# Fitting a nanobody to a DUF1330 protein

The starting design is a 126-residue nanobody for which the prediction finds no settled position on its target, a DUF1330 domain-containing protein from Hyphomicrobiales.

Target sequence: MAKGYLIAQVTVADREAYARYSEAAGELLKTYGAKVIVRPESAIVKEGNPKARTVIFEFDTFERAKAFWDSPEYDMAKKLRAGAADGDFILIEGVE

Starting nanobody: QVQLQESGGGLVQAGGSLRLSCAASGRTSSLAAIGWYRQAPGKEREFVATIVGDIITLYADSVKGRFTISRDNAKNTVYLQMNSLKPEDTAVYYCAARELNIDDDGFGIGDKYDYWGQGTQVTVSS

In silico complex, binder last:
């Protein structure tokens, strides 16, 4: 069964507000069985101007990843990062 | 430094209700999460419920629909309302709290808690 992924690229402006978001989102991610599958501090930009940090979360299925993002709990959590960071968030299905 | 004090435990008949309280004192503004864990004799401590920030409540599957966690910010107190209690809910219930971690390497996907209360016994009789 193909995995699901959430790819986040974020530049943080307000570190405390973002930390409160990431604590809430992190607890929720645990309940969805998500795993971090990269080390964001190891990223080396080779070309372009991506945002400062890249994180990739792996879920057991694409449906699980979509369910996380669409949950009422995540909708509330993401309000904590409003105005705190500039981010791109992508859900994508893995290959089998 | 934060101190946590549980109260509200006791003996109750199956099907009954109890409300646990966790009063937090000290430098509580640095806390990211406060929650409840429980440990039955001979078993590992298990997660029950947590409240993260002012808005996110999470529950273990075994208690979902029966237990409700809430917070009174004015009193720095977190509550666990336990309804429809079963004998398998018998355990020592611990309040635990985690400091906010500004160095965010993995969206806080750790499970270390910095502060623990002394525990309060809940016993549910058949």
């Amino acid at each position: 069964m193909a995995k699901g992924y959430l790819i986040a690229q974020v530049t943080v402006a307000d570190r405390e507000a973002y930390a409160r978001y990431s604590e809430a989102a992190g607890e929720l991610l645990k309940t969805y069985g998500a795993k971090v599958i990269v080390r964001p501090e190891s990223a080396i930009v080779k070309e372009g101007n991506p945002k400062a940090r890249t994180v990739i979360f792996e879920f057991d299925t694409f449906e699980r990843a979509k369910a996380f993002w669409d949950s009422p709990e995540y909708d509330m959590a993401k309000k904590l990062r409003a105005g705190a960071a500039d981010g791109d968030f992508i859900l994508i299905e893995g290959v089998e | 430094q934060v101190q946590l004090q549980e109260s509200g435990g006791g003996l109750v008949q199956a099907g009954g209700s109890l409300r646990l309280s966790c009063a937090a004192s000290g430098r509580t503004s640095s806390l990211a999460a406060i929650g409840w864990y429980r440990q039955a004799p001979g078993k590992e401590r298990e997660f029950v419920a947590t409240i993260v920030g002012d808005i996110i409540t999470l529950y273990a599957d075994s208690v979902k629909g029966r237990f409700t966690i809430s917070r009174d910010n004015a009193k720095n107190t977190v509550y666990l309302q336990m309804n429809s209690l079963k004998p398998e809910d018998t355990a020592v219930y611990y309040c635990a709290a985690r400091e906010l971690n500004i160095d965010d390497d993995g969206f806080g996907i750790g499970d270390k808690y910095d502060y623990w209360g002394q525990g309060t016994q809940v016993t549910v009789s058949s």

All structures and binding changes here are computed by a model that judges predicted interfaces, and none is measured. Residues are numbered sequentially along each chain, without an antibody numbering scheme. Every edit is made to the binder, and each variant is built on and compared with the best design so far, the current lead.

## The three binding loops

Problem: A33 in CDR1 and F107 in CDR3 have no reliable contacts yet. What does A33K/F107Y do?

Solution: Predicted affinity rises, and this variant becomes the current lead. K33 forms a salt bridge with target E27, while Y107 rests against target strand residues V55 and F57. Charge pairing and hydrophobic contact plausibly settle the binder, though neither edit can be credited alone.

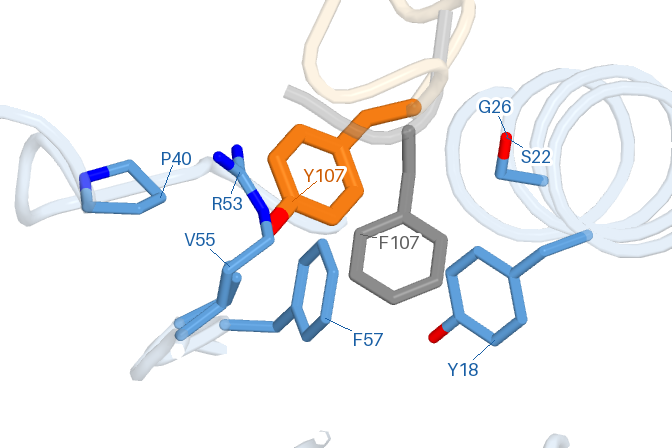
F107Y is shown near target V55 and F57, with the old side chain gray, the new one orange and target residues blue. Throughout, dashed lines are the polar contacts of just the one model drawn; only those that persist from model to model count as bonds in the text.

Problem: In CDR1, the backbone of S29 hydrogen-bonds to target R20. How does S29W fare?

Solution: Predicted affinity is about the same, so serine stays. The bond persists, and binder I55 gains contact with target L80. The side chain probably matters little where the backbone makes the contact.

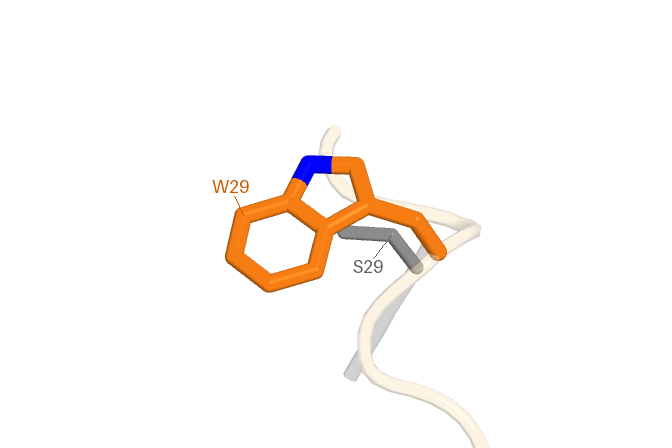
S29W is shown with no target residue close enough to draw.

Problem: V52 in CDR2 lies against target E23, A24 and E27, and R98 in CDR3 forms a salt bridge with target E23. What follows from V52N/R98N?

Solution: The modelled interface deteriorates, and both edits are dropped. The binder can no longer be placed reliably. Losing a compact hydrophobic contact, a complementary charge, or both could be responsible.

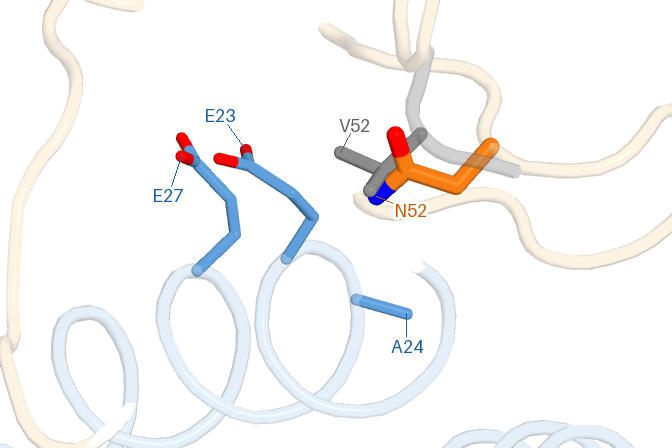
V52N appears beside target E23, A24 and E27.

Problem: G108 in CDR3 has no consistent contact with the target. Does G108H change the prediction?

Solution: Predicted affinity holds level, and glycine is retained. H108 only grazes target G26. Binder I109 and D111 gain contacts with target L29 and K30 respectively, but binder S29 loses its bond to target R20, so the changes may cancel.

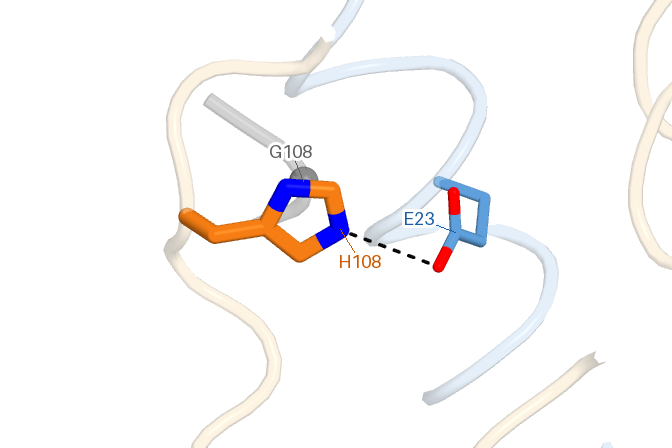
G108H is drawn with target E23.

Problem: L31 in CDR1 bonds through its backbone to target R20, and I102 in CDR3 touches target E16. What happens with L31T/I102D?

Solution: Predicted affinity falls, and the current lead stands. No dependable binding arrangement remains. Aspartate near target E16 could cause repulsion, but its effect cannot be separated from that of the threonine.

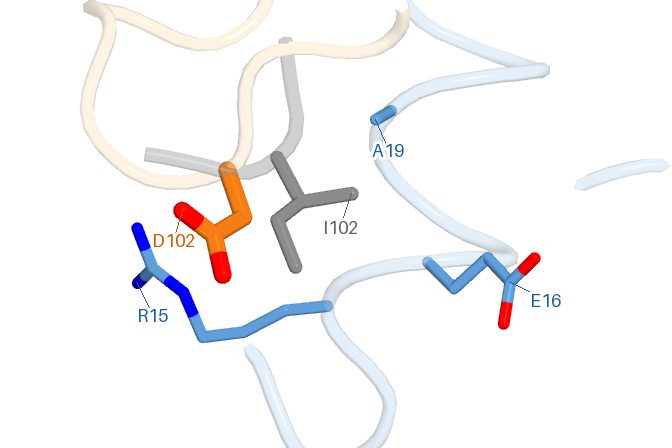
I102D is shown with target R15, E16 and A19.

Problem: Binder K33 forms a salt bridge with target E27, as D103 in CDR3 does with target R15. How does K33N/D103Y compare?

Solution: Predicted affinity is essentially unchanged, and neither edit is kept. Hydrogen bonds to the same partners replace both bridges, with Y103 using its backbone. Binder Y107 and G108 gain contacts while S29 and R98 lose some. In this combination, the two bridges appear replaceable.

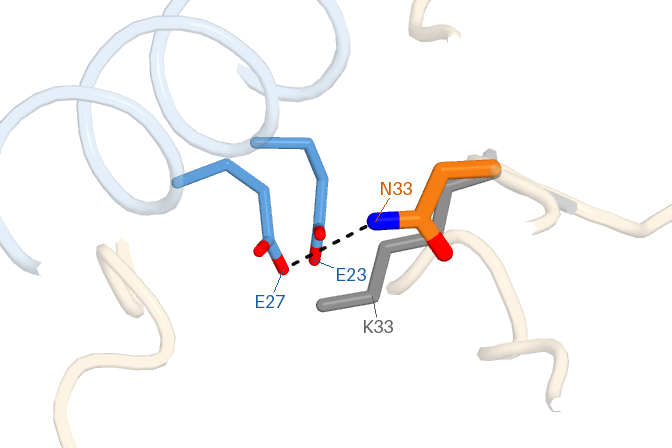
K33N appears with target E23 and E27.

## CDR2 and the later part of CDR3

Problem: L58 in CDR2 contacts target E27, L28 and T31, while binder Y107 covers target V55 and F57. What does L58K/Y107K bring?

Solution: The modelled interface is about as good as before, so the current lead remains. K58 makes a salt bridge with target E27, and K107 leaves the tyrosine's partners for target V36. The added charge pair may offset the lost aromatic contact.

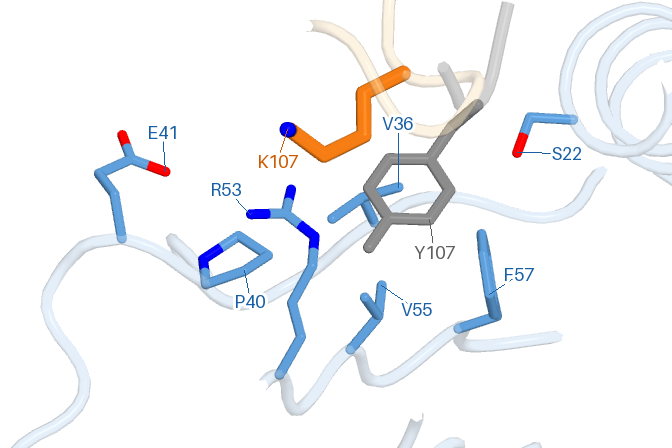
Y107K is drawn among target V36, V55 and F57.

Problem: G110 in CDR3 only brushes target E27 and K30. What is the effect of G110W?

Solution: There is little change in predicted affinity, and the edit is left behind. W110 skims target S22 and E27, and binder T50 gains contact with target E27. The large ring apparently finds no pocket to fill.

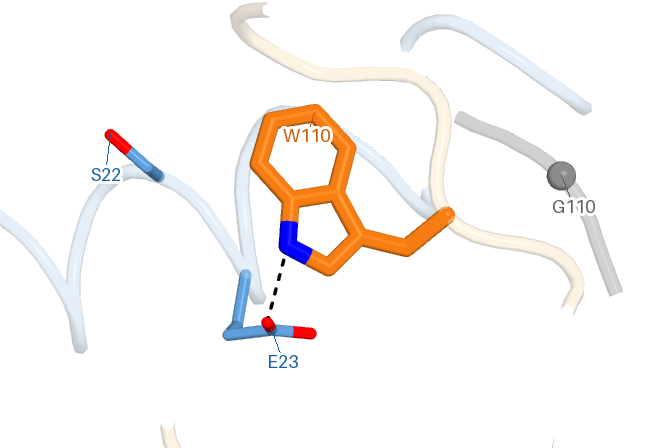
G110W is shown near target S22 and E23.

Problem: Binder L58 lies against target E27, L28 and T31, and G106 in CDR3 lightly touches target S22. How does L58N/G106Y turn out?

Solution: The modelled interface improves, and both edits enter the current lead. N58 hydrogen-bonds to target E27 while still touching T31, and Y106 reaches target P40 and R53. Binder I56 trades target A77 for A24, E27 and L28, although binder K33 and R98 lose some packing. A polar partner for the glutamate and a broader CDR3 surface may both contribute.

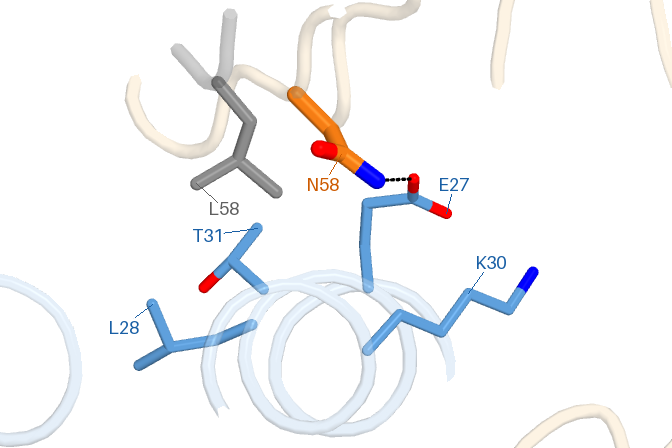
L58N appears beside target E27, L28, K30 and T31.

Problem: L100 in CDR3 rests on target A19 and R20. Binder Y107 now hydrogen-bonds to target Y18 and contacts Y21, S22, A25, V55 and F57. What comes of L100T/Y107W?

Solution: Predicted affinity falls sharply, and the variant is discarded. The binder loses its well-defined placement. Tryptophan lacks tyrosine's hydroxyl and may fit poorly between helix and strand, while threonine offers less hydrophobic surface than leucine. Either edit could be responsible.

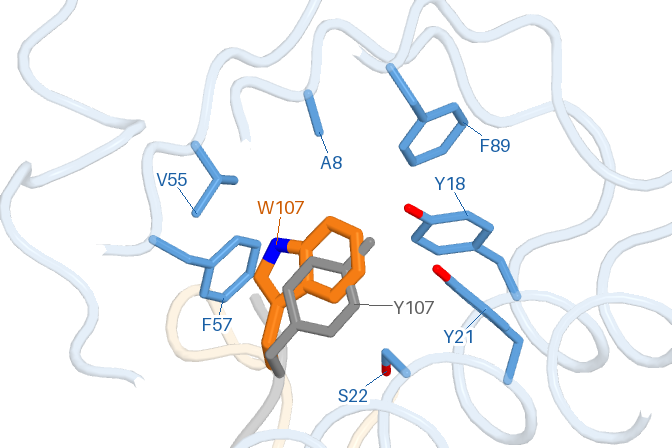
Y107W is shown among target Y18, Y21, S22, V55 and F57.

Problem: I109 in CDR3 makes only glancing contact with target V36. What does I109F do?

Solution: Predicted affinity is higher, and F109 joins the current lead. Its ring nestles among target G26, L29, K30, A34, V36 and F57. This single edit earns the credit, probably because the larger, flat side chain fills a mostly hydrophobic hollow that isoleucine covers less fully.

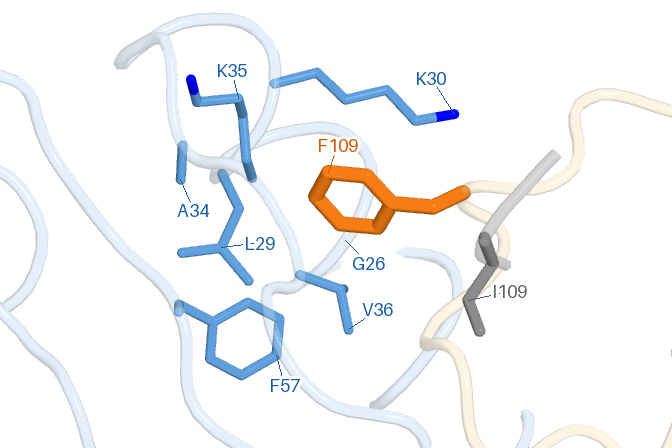
I109F is drawn with target G26, L29, K30, A34, V36 and F57.

## CDR3 and its neighbouring loops

Problem: The backbone of binder L31 bonds to target R20, and binder L100 lies over target A19 and R20. How does L31W/L100E fare?

Solution: The modelled interface deteriorates greatly, so both leucines stay. W31 has no consistent contact, E100 scarcely reaches target R20, and binder S29 loses its bond there too. Glutamate forms no salt bridge with the arginine, which suggests that hydrophobic packing suits this spot better, though the tryptophan may also disturb CDR1.

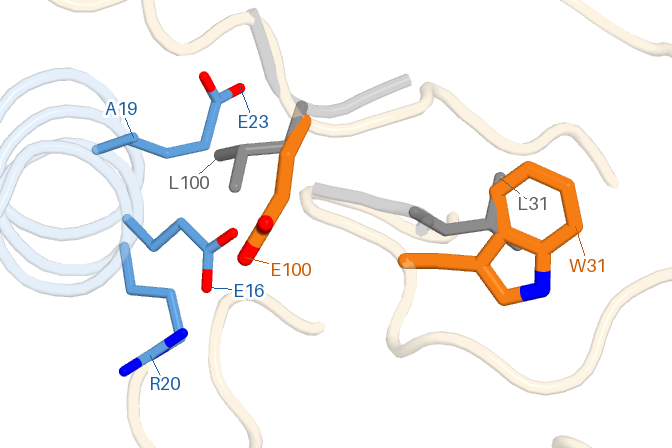
L100E and L31W appear with target E16, A19, R20 and E23.

Problem: Binder K33 pairs with target E27 but sits near the like charge of target K30. Binder Y106 now contacts target V36, R39, P40 and E41, hydrogen-bonding to the last. What happens with K33H/Y106W?

Solution: Predicted affinity is much lower, and the current lead is unchanged. H33 hydrogen-bonds to target E23. W106 occupies much of the site held by binder Y107, which leaves target Y18 and V55 for P40 and E41. This exchange of places may be costly, alongside any effect of the histidine.

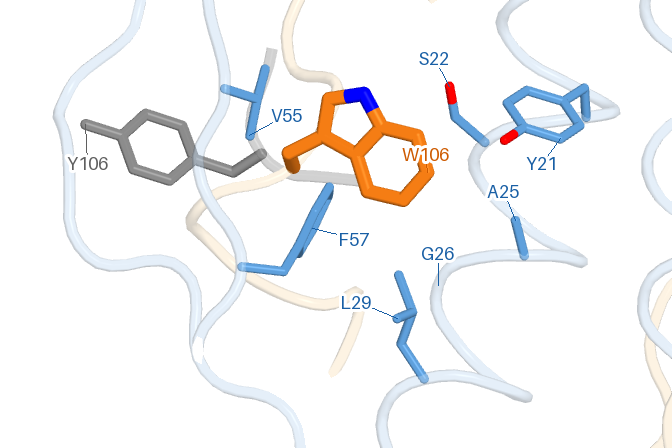
Y106W is shown among target Y21, S22, A25, L29, V55 and F57.

Problem: Binder Y106 hydrogen-bonds to target E41, and the backbone of binder G108 now bonds to target K30. What results from Y106F/G108L?

Solution: Predicted affinity falls steeply, and neither edit is carried forward. F106 moves to target Y18, A19 and S22, L108 touches target V36, and both bonds disappear. Binder N58, I102 and F109 also lose contacts. The missing hydroxyl, the loss of glycine's flexibility, or both may rearrange the loop.

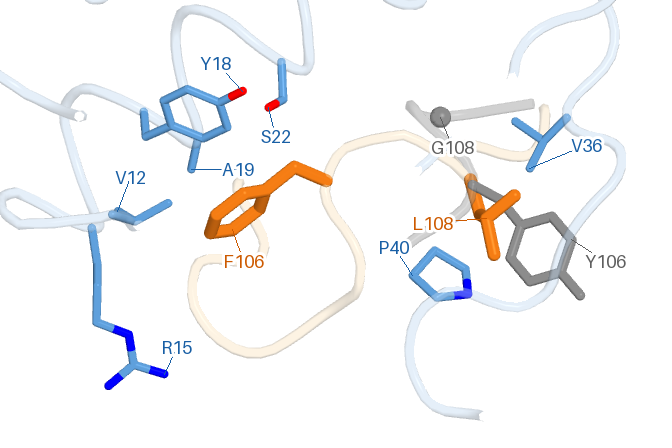
Y106F and G108L are drawn near target Y18, A19, S22 and V36, with the old binder laid onto the new pose.

Problem: Binder I102 now touches target R15 and A19, while binder F109 fills the hollow around target L29 and V36. How does I102E/F109I compare?

Solution: Predicted affinity is lower, so the variant is set aside. E102 keeps the old contacts but approaches the like charge of target E16. I109 bonds through its backbone to target K30, yet its packing extends only to target K30 and F57. Repulsion and a less well filled hollow are both plausible causes.

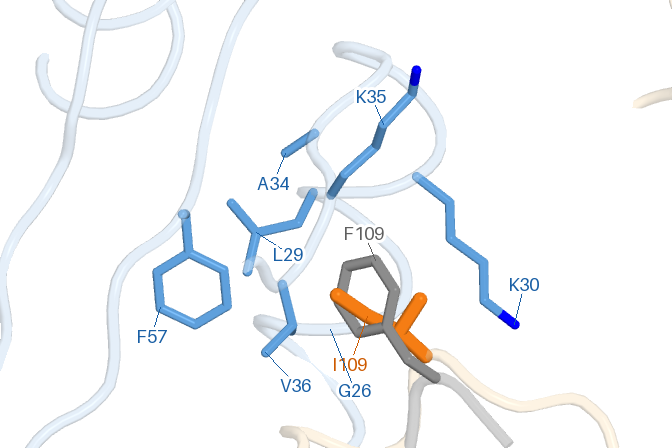
F109I appears with target L29, K30, V36 and F57.

Problem: Binder V52 sits against target E23, A24 and E27, and binder G108 has its backbone bond to target K30. What does V52Y/G108Y do?

Solution: The modelled interface deteriorates, and the current lead is kept. Y52 adds a hydrogen bond to target E23, while Y108 bonds to the backbone of target V38 and touches R39. However, the binder shifts, and its S29 and L31 lose their bonds to target R20. Accommodating the larger side chains seems to cost more than the new bonds return.

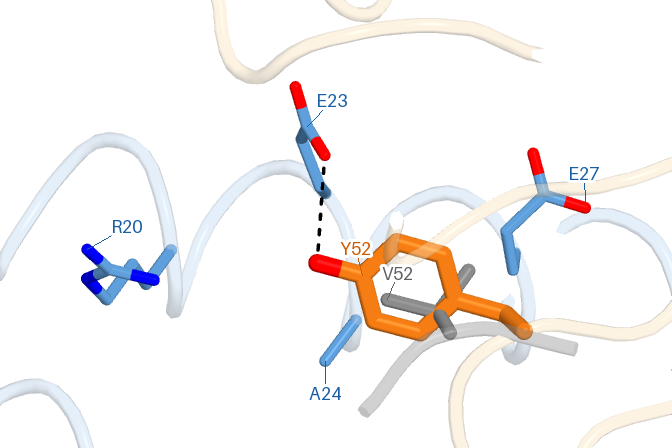
V52Y is shown beside target R20, E23, A24 and E27.

Problem: Binder G108 bonds to target K30, next to binder F109 in its hollow. What is the outcome of G108Y/F109Y?

Solution: Predicted affinity is far lower, and both edits are rejected. Y108 touches target V36, while Y109 makes a backbone bond to target K30 but loses the phenylalanine's packing. Binder Y106 also lets go of target E41. The hollow may disfavor a hydroxyl, or bulk at binder position 108 may reshape the loop.

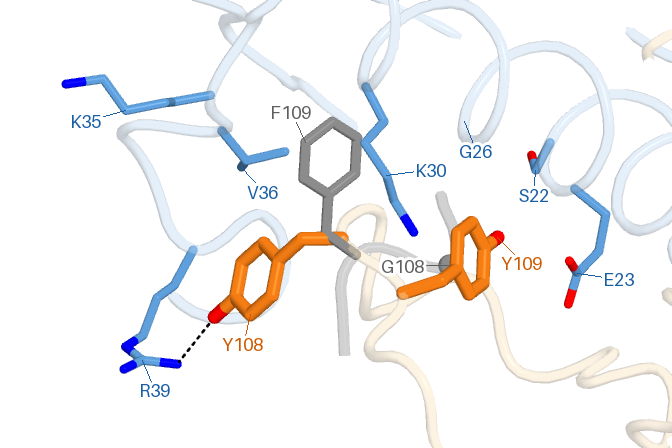
F109Y and G108Y are drawn with target G26, K30, V36 and R39.

## The whole interface

The best design carries A33K/L58N/G106Y/F107Y/I109F. Its predicted affinity is far higher than that of the start, and its interface is modelled with moderate confidence.

Final nanobody: QVQLQESGGGLVQAGGSLRLSCAASGRTSSLAKIGWYRQAPGKEREFVATIVGDIITNYADSVKGRFTISRDNAKNTVYLQMNSLKPEDTAVYYCAARELNIDDDYYGFGDKYDYWGQGTQVTVSS

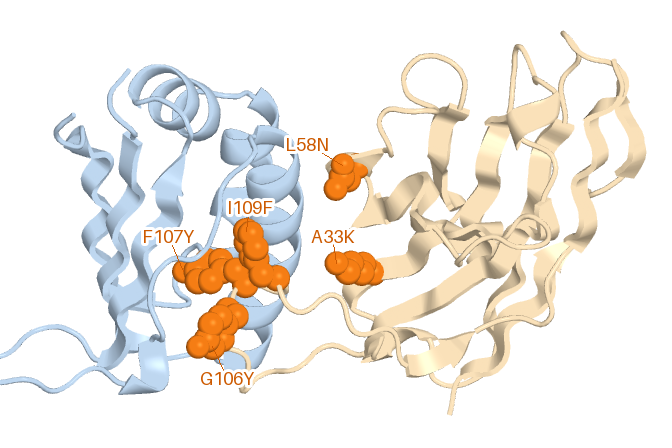
The final complex is shown with the target pale blue, the binder pale orange and the side chains that differ from the start as orange spheres.

The predictions favor three aromatic residues in CDR3, each with its own site. Y106 lies by target P40 and bonds to target E41, Y107 covers target V55 and F57 and bonds to target Y18, and F109 fills the hollow around target L29 and V36. Only F109 has its benefit isolated by a single edit, and an earlier lead tolerates lysine at 107 when paired with L58K.

Along the target helix bearing E23 and E27, the favored binder offers positive or hydrogen-bonding side chains, K33, N58 and R98, around a compact V52. Hydrophobic L100 and I102 cover target R15, A19 and R20, while the CDR1 backbone bonds to target R20.

The warnings come from paired edits and are therefore less certain. The predictions disfavor acidic residues at binder position 102 near target E16, polar replacements for L100, tryptophan at 106 or 107, and changes that remove the hydroxyl at 106 or add one at 109. Histidine is tolerated at 108 in an early lead, but once the three aromatic residues are in place, the predictions favor keeping glycine there.